# Designing a minibinder against a Roadblock/LAMTOR2 domain

The target is a Roadblock/LAMTOR2 domain-containing protein from Wickerhamomyces.

Target sequence: MLHSKNIEDVLVQGLRPVRTTSKSLLAISLITPTGAPLSSHISSQYEGDITTTKLRMFSLLAMNSYINEHGDDQEDGEEGVDDDDDVLAVEVEDYMLYLKRIKGTKFSVVLITEKDYPVGVIRLKMKNLSEAFEELSKFEYVADQ

Starting binder sequence: SGAEREEERRMAIKFRIAPKMMKAEELIEVARAQGLEEEAEEFERELEEIIREYRRPGADLEGVEEDLRELVDELDELTQ

Co-folded model of the target and the binder:
């Protein structure tokens, strides 16, 4: 059984700034097929702007937008598909929401960024996150309450 | 079950290591953005070898963690 701290440490690394841009990453969430968070992290600089409630709402919006874009392809129980470049992008308020299904699992990662964050960096981070979480397909987890 | 506990232990170690692998990937791309293409390719090959061992059944995960720490330190110095 995985510990939530190990999962959160991966999310924290995904949220770390990359020196190639001055634009910011604000928050990250690992979510179930219904959009419920398993684990999340909010950058300390943005805790006044991104509350846990707002992060949950954005994660649900991103998941619903993904389902709307992919229709019936995303039924309950389906594993993530194999397109490493398939990252959903949704603009909300002053932010961008990015979502990627984690290959071989039922889970997704949502990343919240400043507008105009370089997409190449987002794609790299999402690819790395998907690979890091690949083992989730082998184990059941227990969500924190 | 002892086999189940060992599998959980090894997976927890893999999740502990994964952030450093992610950091190394990002630093290699920083090096490319800085114009250090030959150095980035060399480090990329080293990282690929480390990832290959990381994924091998029965891998020496403590050894992987040490090799990765050294690689990340070198990448940090390169990209400063």
């Amino acid at each position: 059984m995985l510990h939530s701290k190990n999962i959160e440490d991966v999310l924290v690394q995904g949220l770390r700034p990359v020196r190639t841009t001055s634009k910011s990453l604000l928050a990250i969430s690992l979510i179930t097929p219904t959009g419920a968070p398993l684990s999340s992290h909010i950058s300390s600089q943005y805790e006044g702007d991104i509350t846990t409630t707002k992060l949950r709402m954005f994660s649900l919006l991103a998941m619903n937008s993904y389902i709307n874009e992919h229709g019936d392809d995303q039924e309950d129980g389906e594993e993530g598909v194999d397109d490493d470049d398939d990252v959903l992008a949704v603009e909300v308020e002053d932010y961008m929401l990015y979502l990627k299904r984690i290959k071989g699992t039922k889970f997704s990662v949502v990343l919240i960024t400043e507008k105009d964050y370089p997409v190449g960096v987002i794609r790299l981070k999402m690819k790395n996150l998907s690979e890091a979480f690949e083992e989730l397909s082998k184990f059941e987890y227990v969500a924190d309450q | 079950s002892g086999a189940e506990r060992e599998e959980e232990r090894r997976m927890a170690i893999k999740f502990r290591i994964a952030p450093k692998m992610m950091k190394a990937e990002e630093l290699i791309e920083v090096a490319r953005a800085q114009g250090l293409e030959e150095e980035a390719e060399e480090f990329e090959r080293e990282l690929e070898e480390i990832i290959r061992e990381y994924r091998r059944p029965g891998a020496d995960l403590e050894g992987v963690e040490e090799d990765l720490r050294e690689l990340v330190d070198e990448l940090d110095e390169l990209t400063q």

Every structure and binding effect here is computed, and none has been measured.

## The face of the binder's first helix

Would the P19->I mutant bind more weakly or more strongly than the starting design, our template? Far more weakly, the prediction says. The binder's P19, in helix 1, rests against the target's V10 and Q13, and with isoleucine there is no reliable bound pose. Proline is compact and tends to bend a helix, so its size or its effect on the backbone may matter.

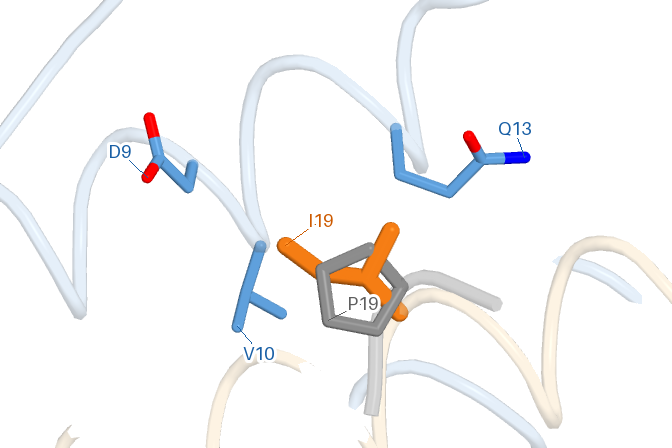
P19->I overlaid on the template's pose near the target's D9, V10 and Q13, with the old side chain gray, the new one orange and target residues blue. Here and below, any dashes link polar atoms that lie close in one sampled model; the text goes by what most predictions agree on, which may be fewer bonds.

What's the call on F15->W with D76->E: keep, cut or indifferent? Cut, since predicted binding worsens sharply. The binder's F15 sits among the target's L2, N6, F133, E135 and L136, a largely greasy patch suited to an aromatic ring. D76, in helix 3, has no lasting contact. The mutant finds no convincing pose, and this pair alone can't tell us which change is responsible.

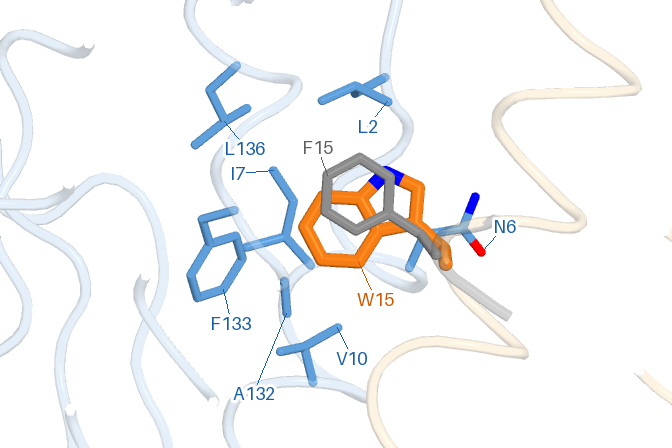
F15->W overlaid on the template's pose, among target residues including N6, F133 and L136.

If F15->W were paired with K23->R, would the binder lose grip? Yes, its modelled grip loosens greatly. The binder's K23 lies near the target's R16, positive beside positive, and arginine preserves that charge. With no dependable pose, there are no new contacts to inspect.

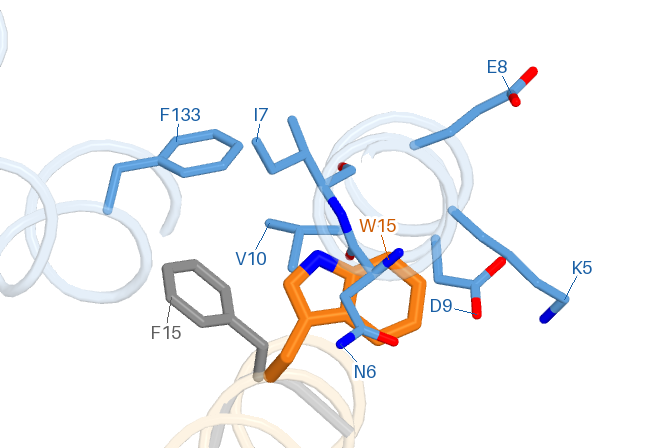
F15->W from the mutant with K23->R, overlaid on the template's pose near the target's N6, V10 and F133.

Is binding lost with F15->W alone? Yes, predicted binding declines steeply, again without a settled pose. The tryptophan is enough to upset this template, so it could account for both paired results. Perhaps the larger ring doesn't fit as the helix currently lies.

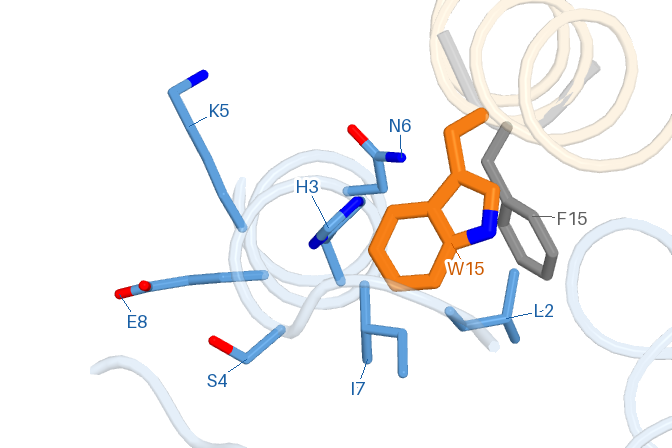
F15->W alone, overlaid on the template's pose near the target's L2, N6 and I7.

## Beside the target's loop and along helix 1

True or false: V30->I with T79->V makes a weaker binder. True, it is predicted to be weaker, and its pose is uncertain. The binder's V30 only grazes the target's loop at V18 and T20, while T79, in helix 3, hydrogen-bonds to the target's R19. Valine resembles threonine in shape but lacks its hydroxyl, which could be part of the cost.

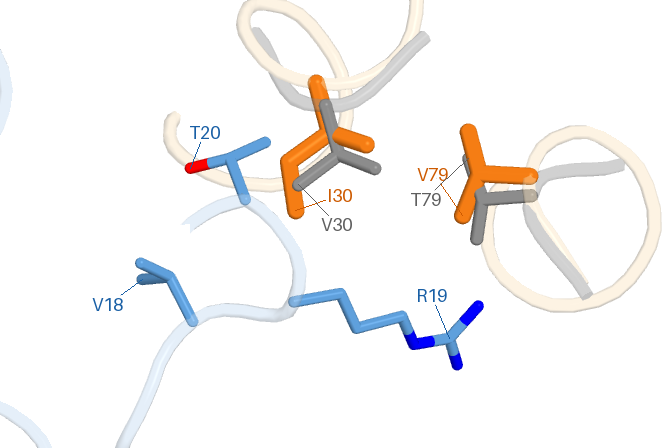
V30->I and T79->V beside the target's V18, R19 and T20.

Is the K23->Y mutant a weaker or stronger partner? Much weaker, going by the model, which can't place it with confidence. Tyrosine removes the like-charge pairing with the target's R16, but that is evidently not enough. A bulky, rigid ring may suit this polar edge less well than a flexible chain.

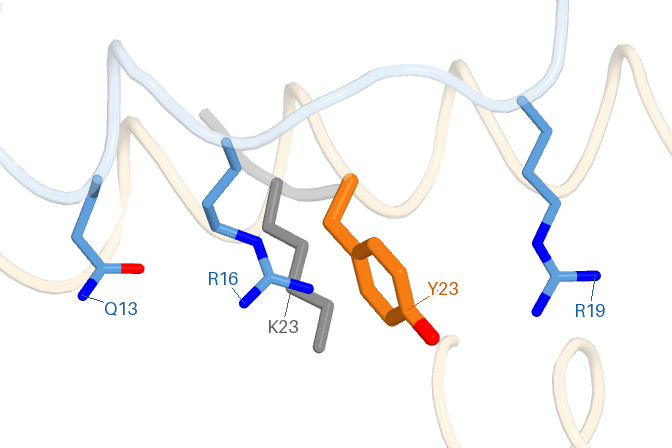
K23->Y near the target's Q13, R16 and R19.

Would V30->I by itself weaken or strengthen binding? Weaken it, most likely, according to the prediction. The binder's I30 brushes the target's R19 and T20 where valine brushed V18 and T20, so the extra carbon buys no real packing. These faint contacts don't explain the decline, but it happens without any change at T79.

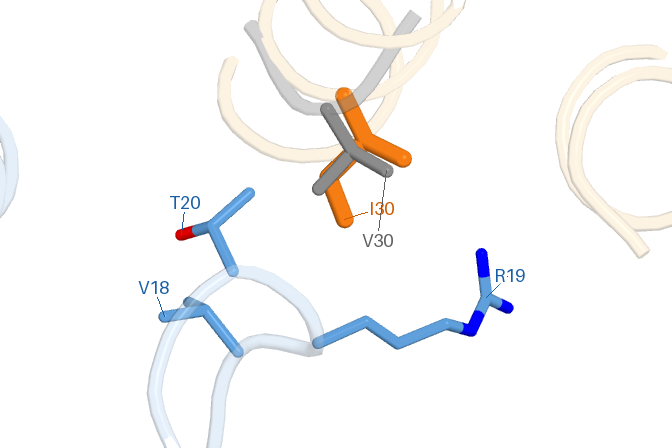
V30->I beside the target's V18, R19 and T20.

Keep, cut or indifferent on M22->A with E26->D? Cut, as computed binding drops a long way and no clear pose remains. The binder's M22 reaches between target helices to V10, Q13, N128 and L129, and E26 forms a salt bridge with the target's K125. Both replacements are shorter, so lost packing, an overstretched salt bridge or both could be to blame.

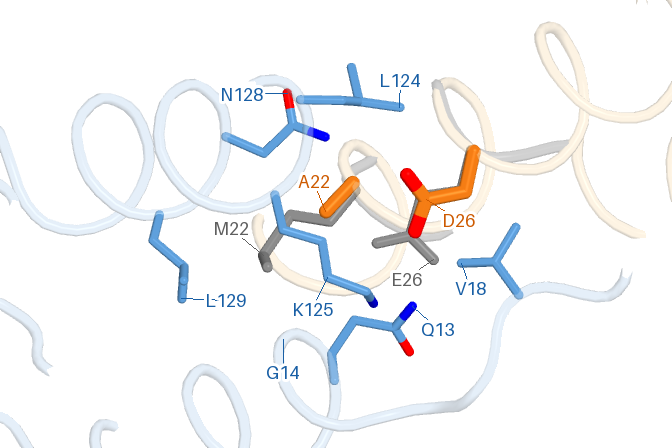
M22->A and E26->D overlaid on the template's pose near the target's Q13, K125, N128 and L129.

Would the binder lose grip with P19->L? Yes, its predicted grip loosens drastically, and no trustworthy pose emerges. Leucine is friendlier to helices than isoleucine, yet does no better against the target's V10 and Q13. That suggests this spot values proline's shape more than added hydrophobic bulk.

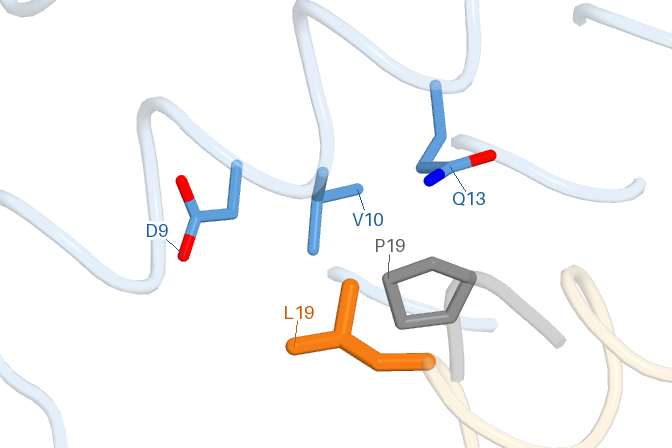
P19->L facing the target's D9, V10 and Q13.

Is binding lost with E8->D? No, it is essentially preserved in the prediction. The binder's E8, early in helix 1, hydrogen-bonds to the backbone of the target's M1. The shorter aspartate keeps that bond and also nestles against M1, to no clear benefit. The template remains the starting design.

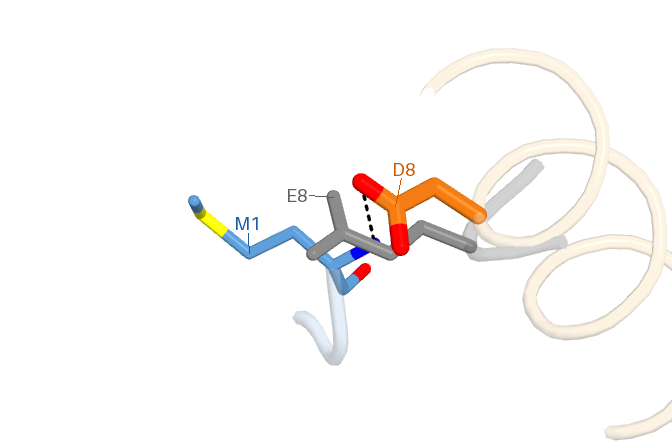
E8->D next to the target's M1.

## The charged flanks and the aromatic site

True or false: K23->R with E25->R makes a weaker binder. False, it is predicted to become stronger. The binder's E25 lay against the target's N128, with its negative charge close to the target's E131. R25 keeps the N128 contact and turns that likely repulsion into a salt bridge. R23 packs against the target's Q13 and R16, though it still puts like charges together.

Elsewhere, the binder's E8 loses its bond to M1, and F15 lets go of the target's L2. The charge reversal is an appealing explanation for the gain, but this comparison doesn't separate the changes. Both go into the new template.

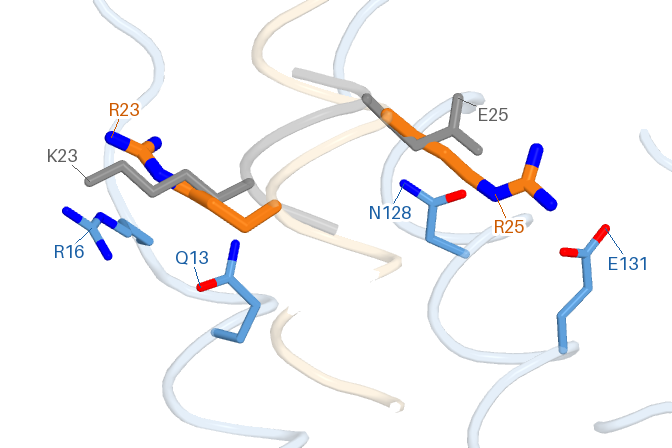
E25->R and K23->R with the target's Q13, R16, N128 and E131.

On this template, does F15->W make a weaker or stronger partner? Stronger, it appears from the prediction. Here the binder's F15 touches the target's N6, L136 and F139. W15 keeps N6 and L136, gives up F139, and spreads onto I7, V10 and F133, as a broad ring filling a hydrophobic site might. The binder's R55, in helix 2, also gains a salt bridge to the target's E135.

This mutant differs from the earlier, far weaker pairing of F15->W and K23->R only by E25->R. So R25 seems to let the tryptophan pay off, perhaps by steadying how the helix sits. W15 joins the template.

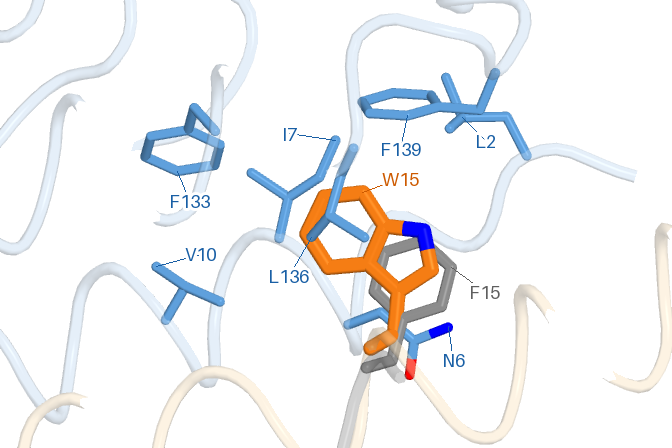
F15->W among target residues including N6, I7, V10, F133 and L136.

Would E8->A bind more weakly or more strongly? Probably neither, as the predictions are roughly equal. The binder's E8 has no persistent target contact in this template, and alanine makes none. Along with the aspartate result, this suggests the position contributes little. The template keeps E8.

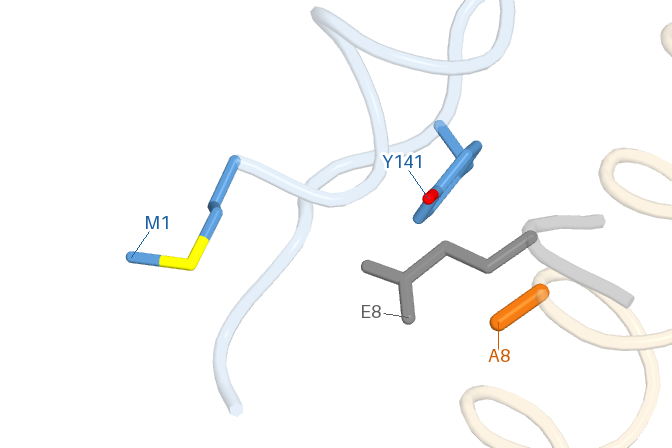
E8->A with the target's M1 and Y141.

## The middle of helix 1 and the helices beside it

What's the call on P19->K with E26->D? Cut, because predicted binding is far worse and the pose becomes unreliable. Lysine puts a long, charged chain where the binder's proline met the target's V10 and Q13. Aspartate shortens the acid that reaches the target's K125. Either could hurt, and their effects can't be told apart here.

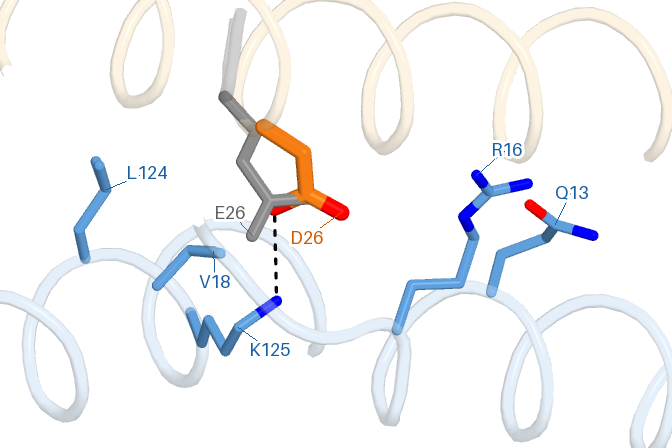
E26->D from the mutant with P19->K, near the target's Q13, L124 and K125.

Would R55->W loosen the binder's grip? Yes, the modelled grip loosens. The binder's R55 pairs with the target's E135, whereas tryptophan hardly reaches it. An acidic partner offers little to a neutral ring, so the missing salt bridge is the likely cost.

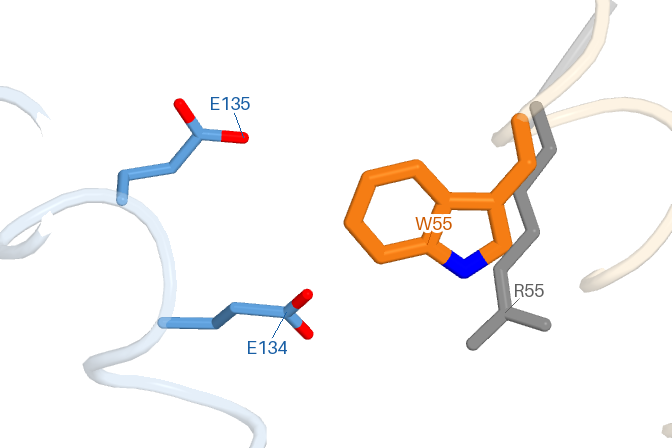
R55->W near the target's E134 and E135.

Is binding lost with M22->K and R25->K? Yes, computed binding falls heavily, leaving no credible pose. In the template, the binder's M22 touches the target's V10, Q13, N128, L129 and A132, and R25 lies against N128. Putting a charge into methionine's partly hydrophobic seat looks costlier than exchanging one positive residue for another, though neither change is tested alone.

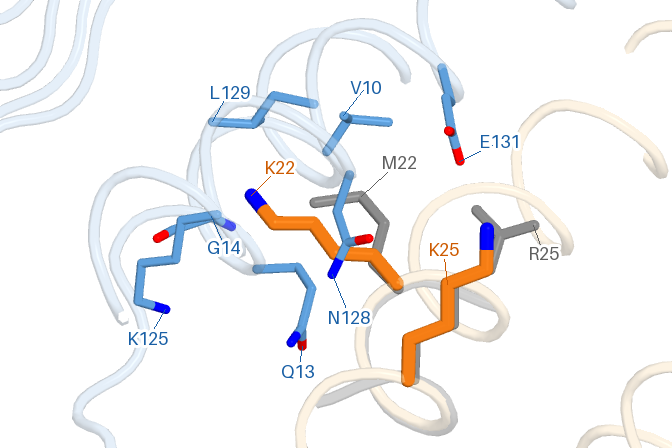
M22->K and R25->K overlaid on the template's pose near the target's V10, N128, L129 and E131.

True or false: M22->L with T79->V makes a weaker binder. True, and the predicted loss is large. The binder's L22 keeps the target's Q13, N128 and L129 but misses V10 and A132, while V79 still hydrogen-bonds to the target's R19 through backbone.

Other contacts slip too: the binder's W15 leaves V10, P19 leaves Q13 and R23 stops packing on R16. The binder's K14 also ends up near the target's like-charged K138. Branched leucine may seat the helix less snugly than methionine, although T79->V could share the blame.

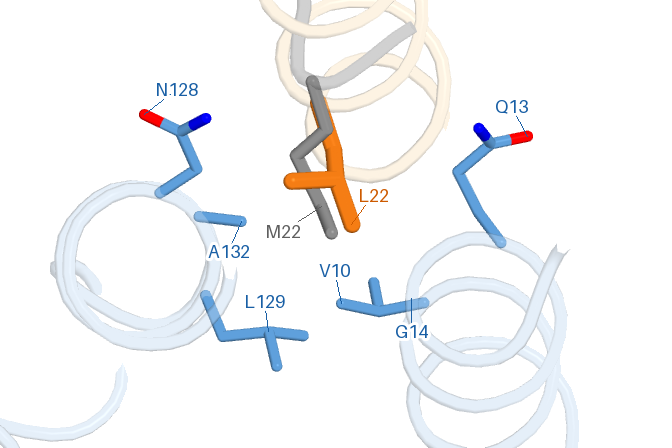
M22->L from the mutant with T79->V, among the target's V10, Q13, N128, L129 and A132.

Is the mutant with E8->Y and P19->R a weaker or stronger partner? Far weaker by prediction, with no well-defined pose. The binder's E8 has no stable contact to lose, whereas P19 sits on the target's V10 and Q13. Earlier results make losing proline the likelier cause, but an effect of tyrosine can't be excluded.

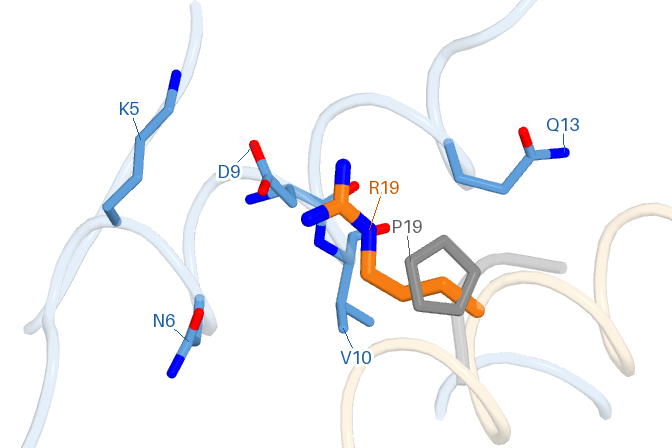
P19->R from the mutant with E8->Y, overlaid on the template's pose near the target's D9, V10 and Q13.

Would R23->N bind more weakly or more strongly? Probably neither, with predicted binding about level. The binder's R23 packs against the target's Q13 and R16, close to the positive charges of R16 and R19. Asparagine keeps only Q13. The binder's M22 also loses A132, and R55 loses its bridge to E135. Relief from repulsion may offset those losses, and the template keeps R23.

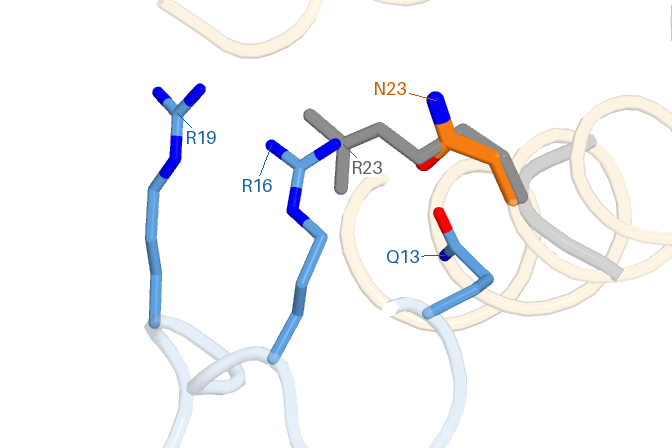
R23->N near the target's Q13, R16 and R19.

## What this target wants

The best design carries F15->W, K23->R and E25->R. It is predicted to bind far better than the starting design, with a confidently modelled interface.

Final binder sequence: SGAEREEERRMAIKWRIAPKMMRARELIEVARAQGLEEEAEEFERELEEIIREYRRPGADLEGVEEDLRELVDELDELTQ

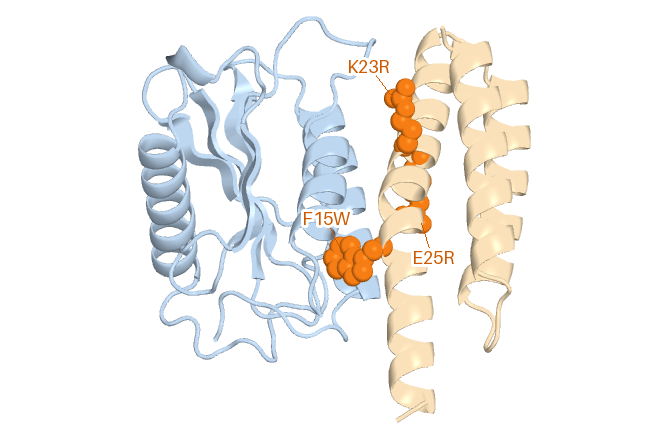
The final complex, with the target pale blue, the binder pale orange and side chains that differ from the start as orange spheres.

The predictions favor a binder whose first helix presents W15, P19 and M22. Position 15 takes an aromatic ring against the target's N6, I7, V10, F133 and L136, with tryptophan preferred only once R25 is present. Position 19 favors compact proline against V10 and Q13. Position 22 appears to want methionine's flexible, nonpolar reach, though every replacement came with a second change.

Around that core, the predictions favor arginine at binder position 25, against the target's N128, even though its bridge to E131 doesn't persist in the final model. They also support keeping E26 for the target's K125 and R55 for its E135. The binder's E29, Y54 and T79 complete the rim at the target's L124, E135 and R19, respectively, but none is tested alone. Position 23 accepts arginine or asparagine, and position 8 tolerates aspartate or alanine.

The changes to avoid, on these predictions, are replacing P19, shortening or charging M22, enlarging V30, and putting tyrosine at 23 or tryptophan at 55.